# Minibinder mutations against a tyrosine-protein phosphatase from Lactobacillaceae

The target is a tyrosine-protein phosphatase from Lactobacillaceae, and the sequence shown may be one domain of it.

Target sequence: MTASRFIPIQNAINLRTLSGYQTTDGLIIKPNKLLRSGMLSHLSQDDAEVLATQYGLSVVIDLRMDEEIRRDPDTLPQAANYYQLPVLPFSDHANFSQRLKRRFTRPENPSVRMYRKMLTDSHAKAAYREMFDILLNNTSEGQAVLIHCSAGKDRTGVGLMLVEGALGLSNETIRADYLLSNDPLAGLNTSAHQGNRSDHHTQIESIGQQPATHENVHTIFNLIQKDYSSWQEYLTTELRLTETDMSELRHIYLTNPSQKRSPALGNPGAADYASIRRYDAYLSEIPSYAKVMAN

Starting binder, the first template: MLSRRERSLRRAIRRALREHGVPLGAVFIAYRLPRIVRLEAYADPDDPDSDVLHFRLRRNGDRFRYDLTYRTPAEDFDESRYGRYRFRD

The two are predicted to dock like this:
Amino acid sequence: MTASRFIPIQNAINLRTLSGYQTTDGLIIKPNKLLRSGMLSHLSQDDAEVLATQYGLSVVIDLRMDEEIRRDPDTLPQAANYYQLPVLPFSDHANFSQRLKRRFTRPENPSVRMYRKMLTDSHAKAAYREMFDILLNNTSEGQAVLIHCSAGKDRTGVGLMLVEGALGLSNETIRADYLLSNDPLAGLNTSAHQGNRSDHHTQIESIGQQPATHENVHTIFNLIQKDYSSWQEYLTTELRLTETDMSELRHIYLTNPSQKRSPALGNPGAADYASIRRYDAYLSEIPSYAKVMAN
Amino acid sequence: MLSRRERSLRRAIRRALREHGVPLGAVFIAYRLPRIVRLEAYADPDDPDSDVLHFRLRRNGDRFRYDLTYRTPAEDFDESRYGRYRFRD
């Protein structure tokens, strides 16, 4: 049980730790520093306090819009600091040149368009920029930031790709973390039927009910590679992170493996480090995952 | 009576504006964290079409200093979404 990234909290949605993910230069993400999830609305107060006492949860970044929060407010540890950073709605509108270009190209998949806009839209970028300032503000050992949206997959997924890129994780590891939202332990509705109701769904709700896809993560990687050449170039150009900021983030969130080794069961650091190595090996043997990693 | 931290914040804002030729009084707080404050000001407070200067202030101990500044066009700024910062002694 302790070898999994998923935190075993009843009624949690896609709740997991980033602890122990390895950077390309051999450092690991510290225990009790970075968490991700879907909404915390269904937690009991006692389980929310477990996140604070056992996983260091002290900061919550909620990427949802006001209406989503009003409908499903989080259950939070009493001592946690809460920040709402809505990624949506998108604020930028197509200009004349862009509208003319669209008349002569195929329509883009709505999910792919949403993922691209999360990196290009001014409103979305402002939310992710503030996310990084909150991360930089969180310097204390054992104090974790949890980043979430409704399902913990799309807005959260892009947010964590940005954080992981800033910390220096490989695209292979970033993709694997994103695709963990499809794991049954995430507890997301992945039914092929998706729309067993004919209700009016917003496009955001419809996309949120879909699985995490290789096409969505590939869209992000293509944008970074083709338009910016690196995560660091995107982060400095679009999110205004400095080289000092990225160095400071690495200092706050990364450690040496030998400094944090603890093989005992129930120790998030030790279990997470071991599970990362096994999980990466497992993912590399999945044909579809190995094919994407080769790209 | 202002705390040491608040006095340092006020001094850092005044310095940022002075060094960029911006008069006192027209400053908007984008957000305020314990160790990081972001603020915005029109380059010309009398011209709402002037560029908007952005400053990030970082705290070390009780002292704030700005460590990032940049400029954006006014059309992307909606001052009604932010609280004004007033320089009261």

All structures and all shifts in binding described here are computed predictions, and no experiment has confirmed them.

## Round 1: I36F

The mutation is I to F at position 36, on the binder's second strand. It is predicted to be very helpful, and the design becomes the template. In the starting design, I36 packs against the target's D133. F36 packs against L136 instead, while the neighbouring binder residues P34 and R35 gain contacts with the target's N137 and T139. A likely reason is that the larger aromatic ring offers more nonpolar surface to a leucine than isoleucine offers to a charged aspartate.

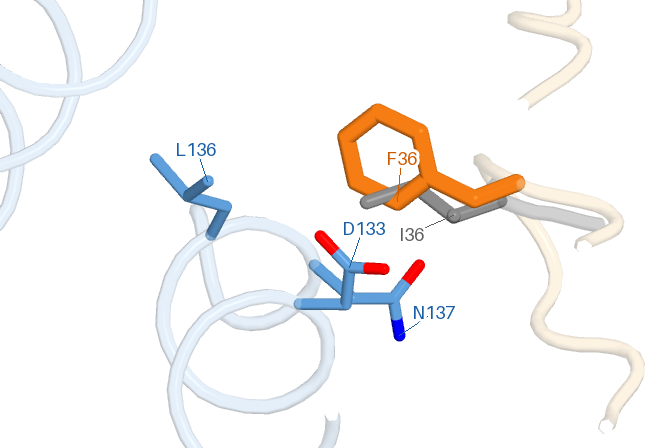
Close-up of I36F with the target's D133, L136 and N137; the old side chain is gray, the new one orange and the target's residues blue. In every panel, a dashed line is a polar contact in that particular model; the text follows the consensus of the predictions, so the two can differ.

## Round 2: R38L and F55M

Two mutations are made together: R to L at position 38, on strand 2, and F to M at position 55, on strand 3. The pair is far less likely to bind, by the model, and the template stays as it was. R38 forms a salt bridge with the target's D133 and packs on R129, although its positive charge also sits close to that arginine's. F55 has no steady target contact. The variant gives no reliable pose, so its new contacts cannot be read. Leucine cannot carry the charge that pairs with D133, which may contribute, but the two mutations are not separated.

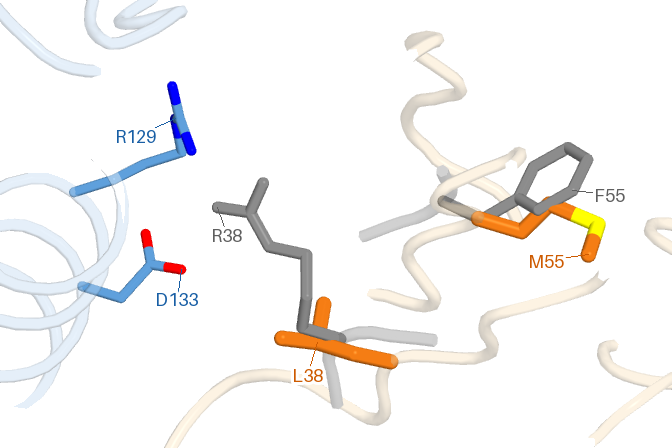
Close-up of R38L and F55M, with the variant laid onto the earlier design's pose, beside the target's R129 and D133.

## Round 3: F64W

The mutation is F to W at position 64, on strand 4. Alone on this template, it underperforms badly in silico and is not kept. F64 makes no steady contact with the target, and the model finds no dependable placement for the variant. The contacts therefore do not explain the result. An effect on the binder's own fold is possible, since tryptophan is bulkier than phenylalanine.

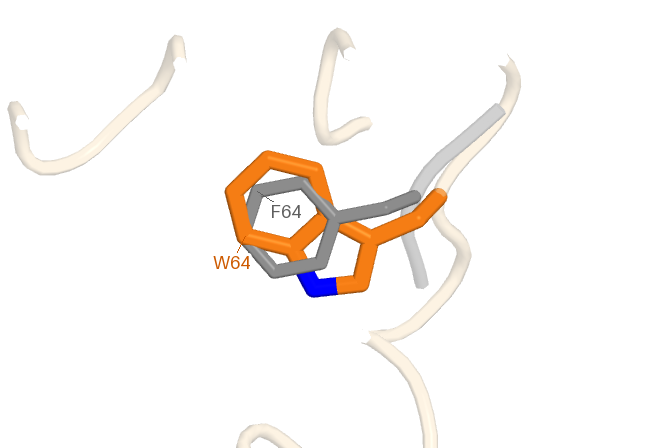
Close-up of F64W, with the variant laid onto the earlier design's pose; no target residue is close enough to be drawn.

## Round 4: P34D and F36I

P becomes D at position 34, in the loop before strand 2, and F returns to I at position 36. The double mutant comes out far behind in the prediction, so the template keeps P34 and F36. P34 packs on the target's N137, a contact that nearly vanishes with D34. I36 goes back from L136 to D133, as in the starting design. The pose also shifts, bringing the binder's Y70 against R129. Losing the aromatic contact with L136 is a plausible cause, though this round alone cannot clear P34D.

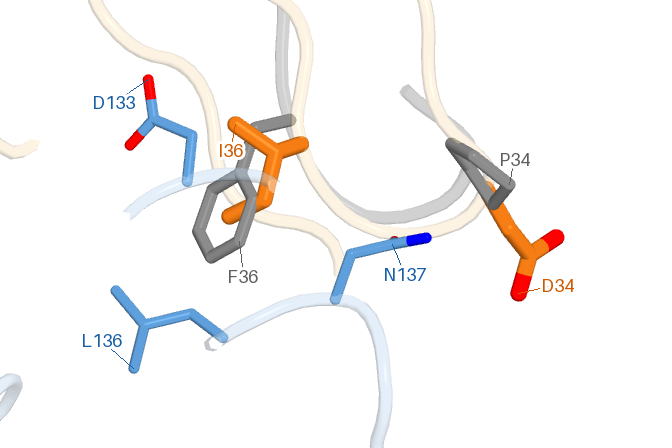
Close-up of P34D and F36I with the target's D133, L136 and N137.

## Round 5: L33Q, F36Y and R38P

Three neighbouring positions change: L to Q at 33, F to Y at 36 and R to P at 38. Together they are predicted to be very harmful, and none is carried forward. L33 lies in the loop and packs on the target's Y83, D133, I134 and N137; F36 packs on L136; R38 pairs with D133. No trustworthy pose emerges for the variant. The set replaces a nonpolar side chain with a polar one and removes a positive charge, either of which could weaken this surface, but the shares cannot be divided.

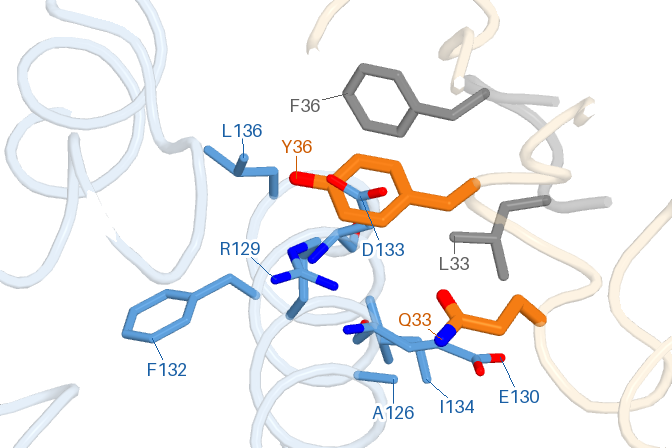
Close-up of L33Q and F36Y, with the variant laid onto the earlier design's pose, near the target's A126, R129, E130, F132, D133, I134 and L136.

## Round 6: Y31K, L33W and R38Y

This round combines Y to K at position 31, on strand 1, with L to W at 33 and R to Y at 38. The variant is far less likely to bind, by the model, and the template is unchanged. Y31 packs on the target's E130 and D133 and hydrogen-bonds to D133; K31 forms a salt bridge with E130 instead. W33 keeps Y83, D133 and I134 and adds E130, but loses N137. Y38 replaces the salt bridge to D133 with a hydrogen bond. The pose moves, R56 comes near the like-charged R129, and R81 loses its hydrogen bond to H123. The new contacts evidently do not compensate, perhaps because the positive charge at 38 is gone.

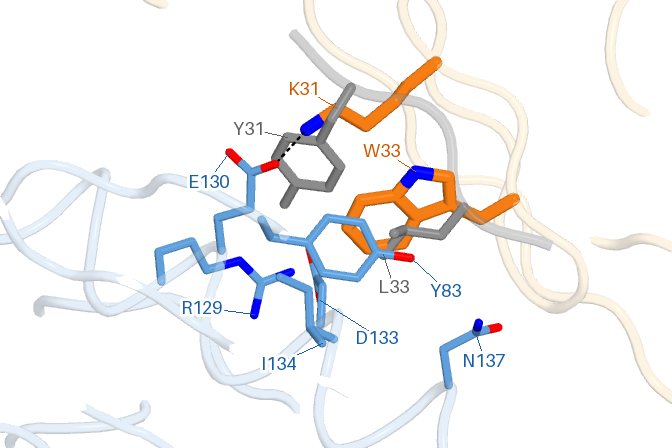
Close-up of Y31K and L33W with the target's Y83, R129, E130, D133, I134 and N137.

## Round 7: L2A, I13V and P34D

The mutations are L to A at position 2, in a loop, I to V at 13, on helix 1, and P to D at 34. As a set they are predicted to be harmless, with no clear gain, so the template stays. Positions 2 and 13 have no steady target contact before or after. At 34, proline's packing on the target's N137 gives way to a hydrogen bond from the backbone of D34 to the same residue, and F36 now touches N137 too. One contact seems to stand in for another. With F36 present, P34D is tolerated in this combination, which makes the reversion to I36 the likelier problem in round 4.

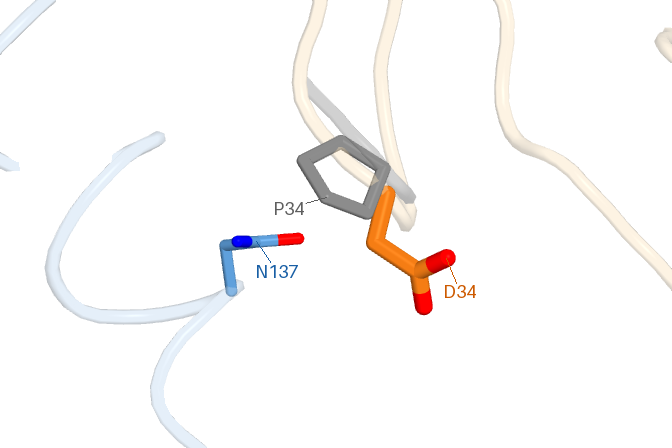
Close-up of P34D with the target's N137.

## Round 8: P34N, R58H and Y70W

P becomes N at position 34, R becomes H at 58, on strand 3, and Y becomes W at 70, on strand 4. The combination falls far behind in the prediction and is dropped. R58 makes salt bridges with the target's D245 and E248, Y70 packs on R240, and P34 packs on N137. The model offers no confident placement for the triple mutant. Histidine is a weaker and less certain carrier of positive charge than arginine, so R58H is one possible cause among three.

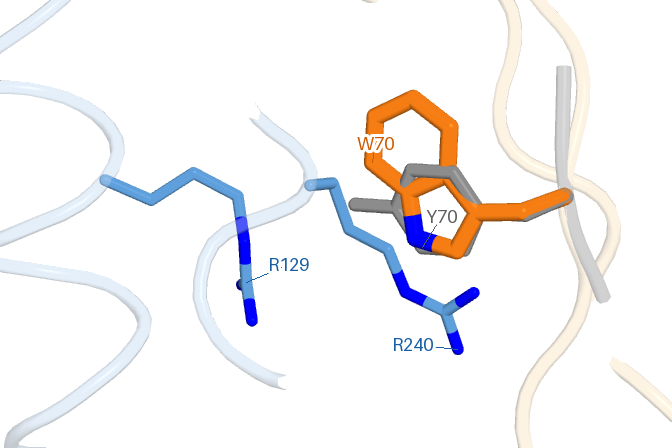
Close-up of Y70W, with the variant laid onto the earlier design's pose, near the target's R129 and R240.

## Round 9: R35Q, R58Y and L68I

Here R changes to Q at position 35, in the loop, R to Y at 58 and L to I at 68, on strand 4. The result is predicted to be very harmful, and the template is retained. The side chain of R35 hydrogen-bonds to the backbone of the target's L136 and forms a salt bridge with E248; its own backbone bonds to N137. R58 pairs with D245 and E248, while L68 only grazes R240 and T242. The variant has no reliable pose. Two positive charges facing acidic residues disappear at once, a reasonable explanation for the loss, though not an isolated one.

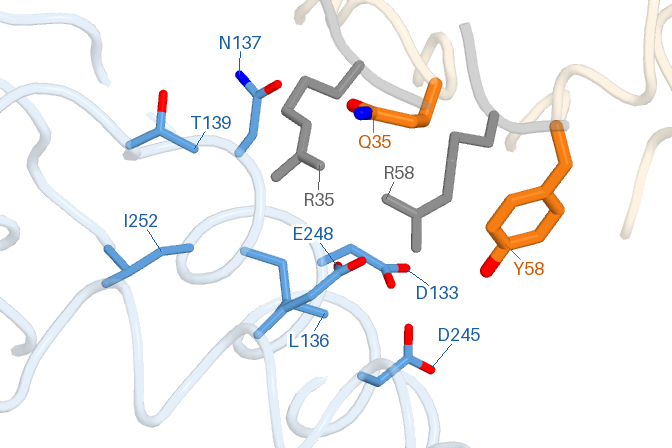
Close-up of R35Q and R58Y with the target's D133, L136, N137, T139, D245, E248 and I252.

## Round 10: R56K

The mutation is R to K at position 56, on strand 3. It underperforms by a wide margin in silico, so R56 remains. R56 makes salt bridges with the target's D133 and D245. K56 keeps both and also packs on D133, yet the pose shifts. The listed contacts do not account for the drop. It does suggest that positive charge alone is not enough here, and that arginine's larger head group may matter.

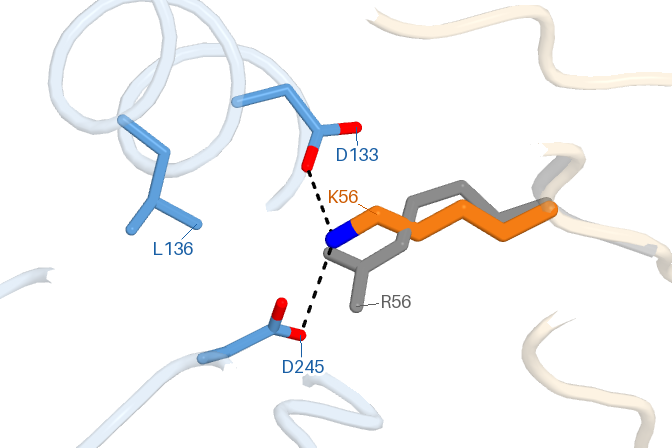
Close-up of R56K, with the old binder laid onto the new pose, beside the target's D133, L136 and D245.

## Round 11: Y31F, L68I and Y70W

Y changes to F at position 31, L to I at 68 and Y to W at 70. The variant scarcely differs from the template in predicted binding, and the template stays. F31 gives up the hydrogen bond to the target's D133 but still packs on E130 and D133, and adds L85 and I134. I68 packs more firmly on R240 and T242, and W70 reaches R129 as well as R240. F36 gains D133, while P34 loses N137. Extra packing may offset the lost hydrogen bond. Because L68I and Y70W are tolerated together here, neither looks like the main fault in the earlier rounds that included them.

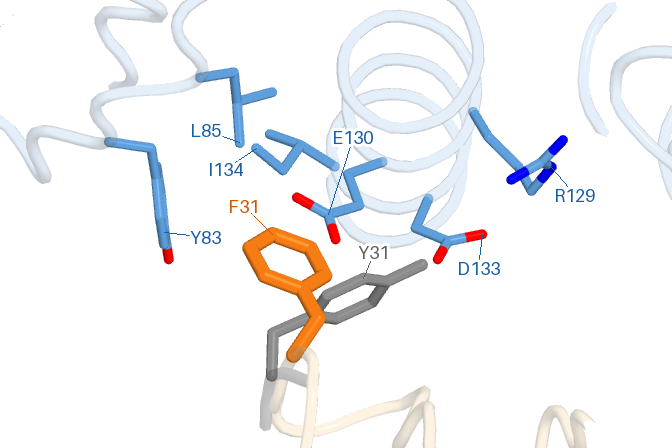
Close-up of Y31F with the target's Y83, L85, R129, E130, D133 and I134.

## Round 12: P34D and L68S

The mutations are P to D at position 34 and L to S at 68. The pair comes out ahead in the prediction, and both mutations enter the template. As in round 7, the backbone of D34 hydrogen-bonds to the target's N137 in place of proline's packing. S68 keeps only a marginal contact with T242. The pose shifts, and Y70 now packs on R129 and hydrogen-bonds to it. That added contact may help, but the gain cannot be assigned to either mutation.

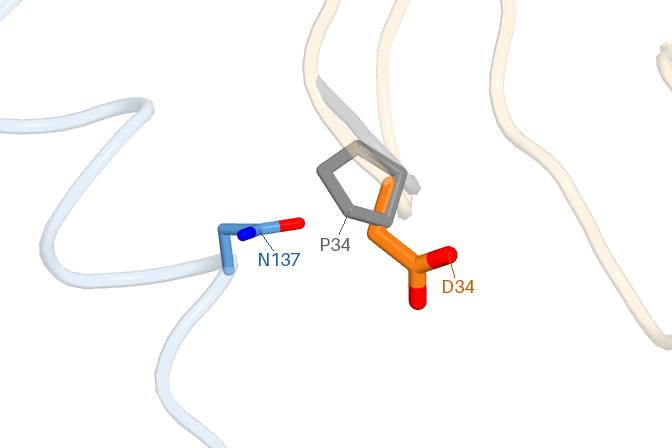
Close-up of P34D with the target's N137.

## Round 13: L33Q, Y70H and D76E

L becomes Q at position 33, Y becomes H at 70 and D becomes E at 76, in a loop. The set is far less likely to bind, by the model, and is not carried forward. L33 spans the target's Y83, D133, I134 and N137; Y70 bonds to R129 and packs on R129 and R240; D76 hydrogen-bonds to S122. The variant yields no dependable pose. Swapping a nonpolar side chain for a polar one at 33 is a plausible contributor, as in round 5, but again it comes with other mutations.

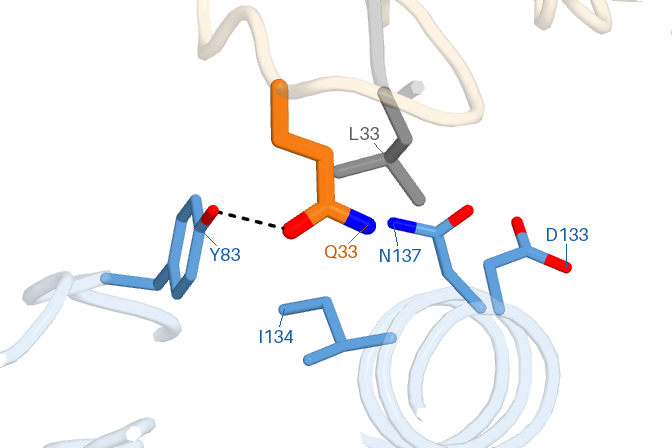
Close-up of L33Q with the target's Y83, D133, I134 and N137.

## Round 14: L33G, R35K and Y70F

Three contact residues change: L to G at position 33, R to K at 35 and Y to F at 70. The variant is predicted to be very harmful, and the template holds. Glycine has no side chain with which to cover Y83, D133, I134 and N137 on the target. R35K retains a positive charge, and Y70F retains the ring but not the hydroxyl that can hydrogen-bond. No reliable pose appears, so the contribution of each is unknown; the loss of leucine's bulk is the plainest candidate.

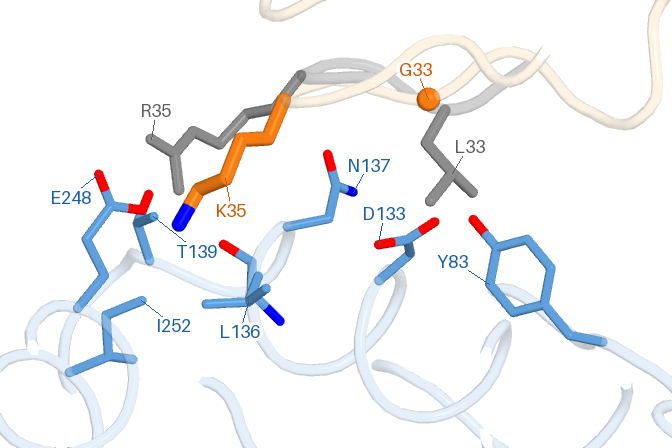
Close-up of L33G and R35K, with the variant laid onto the earlier design's pose, near the target's Y83, D133, L136, N137, T139, E248 and I252.

## Round 15: L33M and Y70N

L changes to M at position 33 and Y to N at 70. Together they fall far behind in silico, leaving the template as it was. M33 keeps all four target contacts of L33, whereas N70 only skims R129 and R240. The pose shifts: R38 and R56 come close to the like-charged R129, E40 nears E130, and the contacts of D76 with S122 and R81 with H123 are lost. Asparagine lacks tyrosine's ring, so Y70N is the more likely source of trouble, though the pairing leaves doubt.

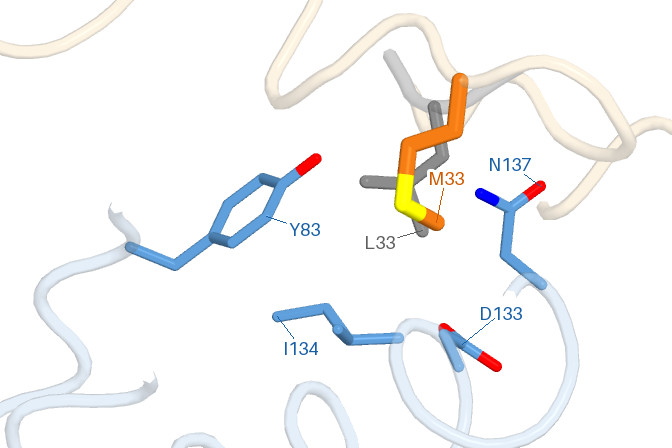
Close-up of L33M with the target's Y83, D133, I134 and N137.

## Round 16: L2A and F64W

The mutations are L to A at position 2 and F to W at 64. Their predicted effect is about neutral, and the template does not change. Neither position has a steady target contact before or after, though the pose shifts and the backbone of E75 gains a hydrogen bond to the target's H93. W64 was strongly disfavored in round 3, on a template with P34 and L68. Its effect therefore seems to depend on the surrounding sequence, for reasons the contacts do not show.

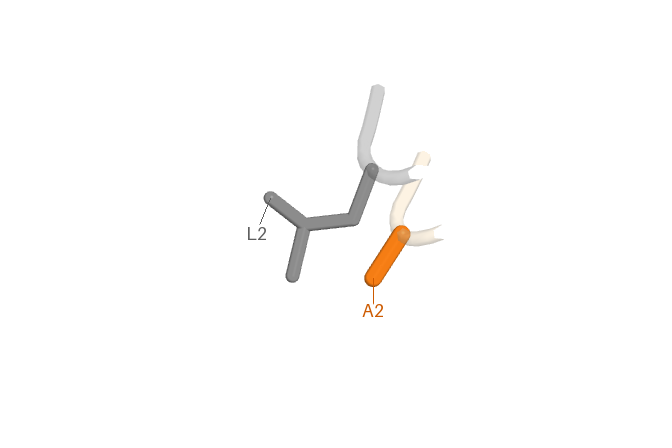
Close-up of L2A; no target residue is close enough to be drawn.

## Round 17: E40M, F64W and Y66F

E becomes M at position 40, on strand 2, F becomes W at 64 and Y becomes F at 66, both on strand 4. The trio outperforms the template in silico, and all three mutations are kept. None of these positions has a steady target contact in either design. The pose shifts, R81 stops packing on the target's H123, and D67 comes near the like-charged D245. Neither change explains a gain. An indirect effect through the binder's fold is possible, and no single mutation can take the credit.

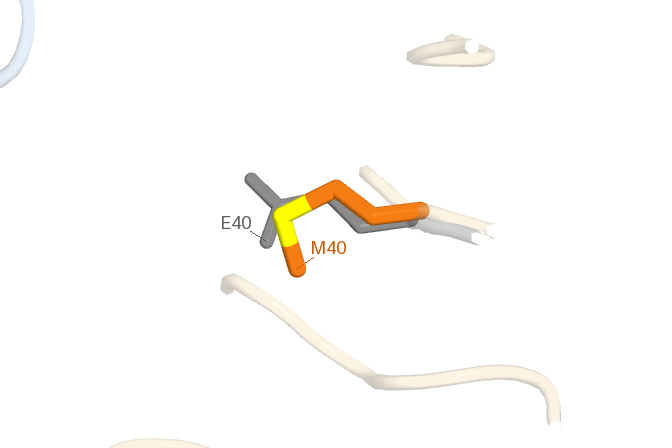
Close-up of E40M; no target residue is close enough to be drawn.

## The final design

The round 17 variant is the overall best, with a predicted advantage over the starting design that is large. It carries I36F, P34D, L68S, E40M, F64W and Y66F.

Final binder: MLSRRERSLRRAIRRALREHGVPLGAVFIAYRLDRFVRLMAYADPDDPDSDVLHFRLRRNGDRWRFDSTYRTPAEDFDESRYGRYRFRD

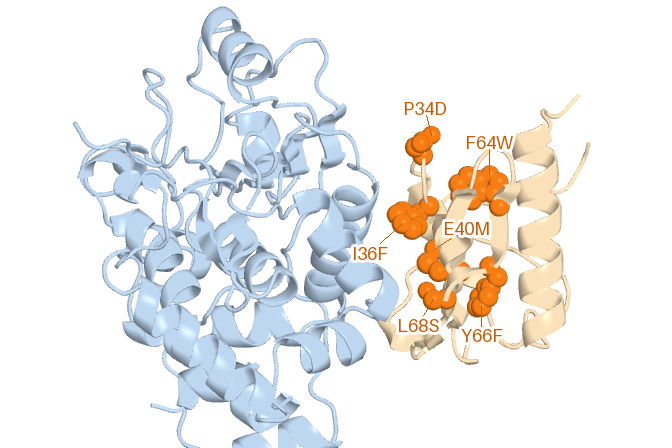
The whole final complex, with the target in pale blue, the binder in pale orange and the side chains that differ from the start as orange spheres.

## What this target wants from a binder

The predictions favor positive charge facing the target's acidic residues: R38 toward D133, R56 toward D133 and D245, R58 toward D245 and E248, and R35 toward E248. Only R56K was tried alone, and it suggests that lysine is a poor substitute for arginine there. Every replacement at 35, 38 and 58 fared badly, but always in company.

Between these charges, the predictions favor a nonpolar side chain at 33 and an aromatic one at 36. Leucine at 33 was never improved on; glutamine, glycine, tryptophan and methionine all appeared in losing combinations. Phenylalanine at 36 is the best-supported choice, because I36F was tested by itself.

At 70, an aromatic ring against R129 and R240 seems useful. Tyrosine is the safest choice and tryptophan was tolerated once, while histidine, asparagine and phenylalanine appeared only in losing sets. Position 31 also suits an aromatic residue, with phenylalanine tolerated in one combination. At 34, aspartate is acceptable when F36 is present, its backbone bonding to N137.

What to avoid, on these predictions, is removing the arginines, putting a polar side chain or glycine at 33, or trimming the ring at 36. Positions away from the target, such as 64, still matter, and are best judged again whenever the surrounding sequence changes.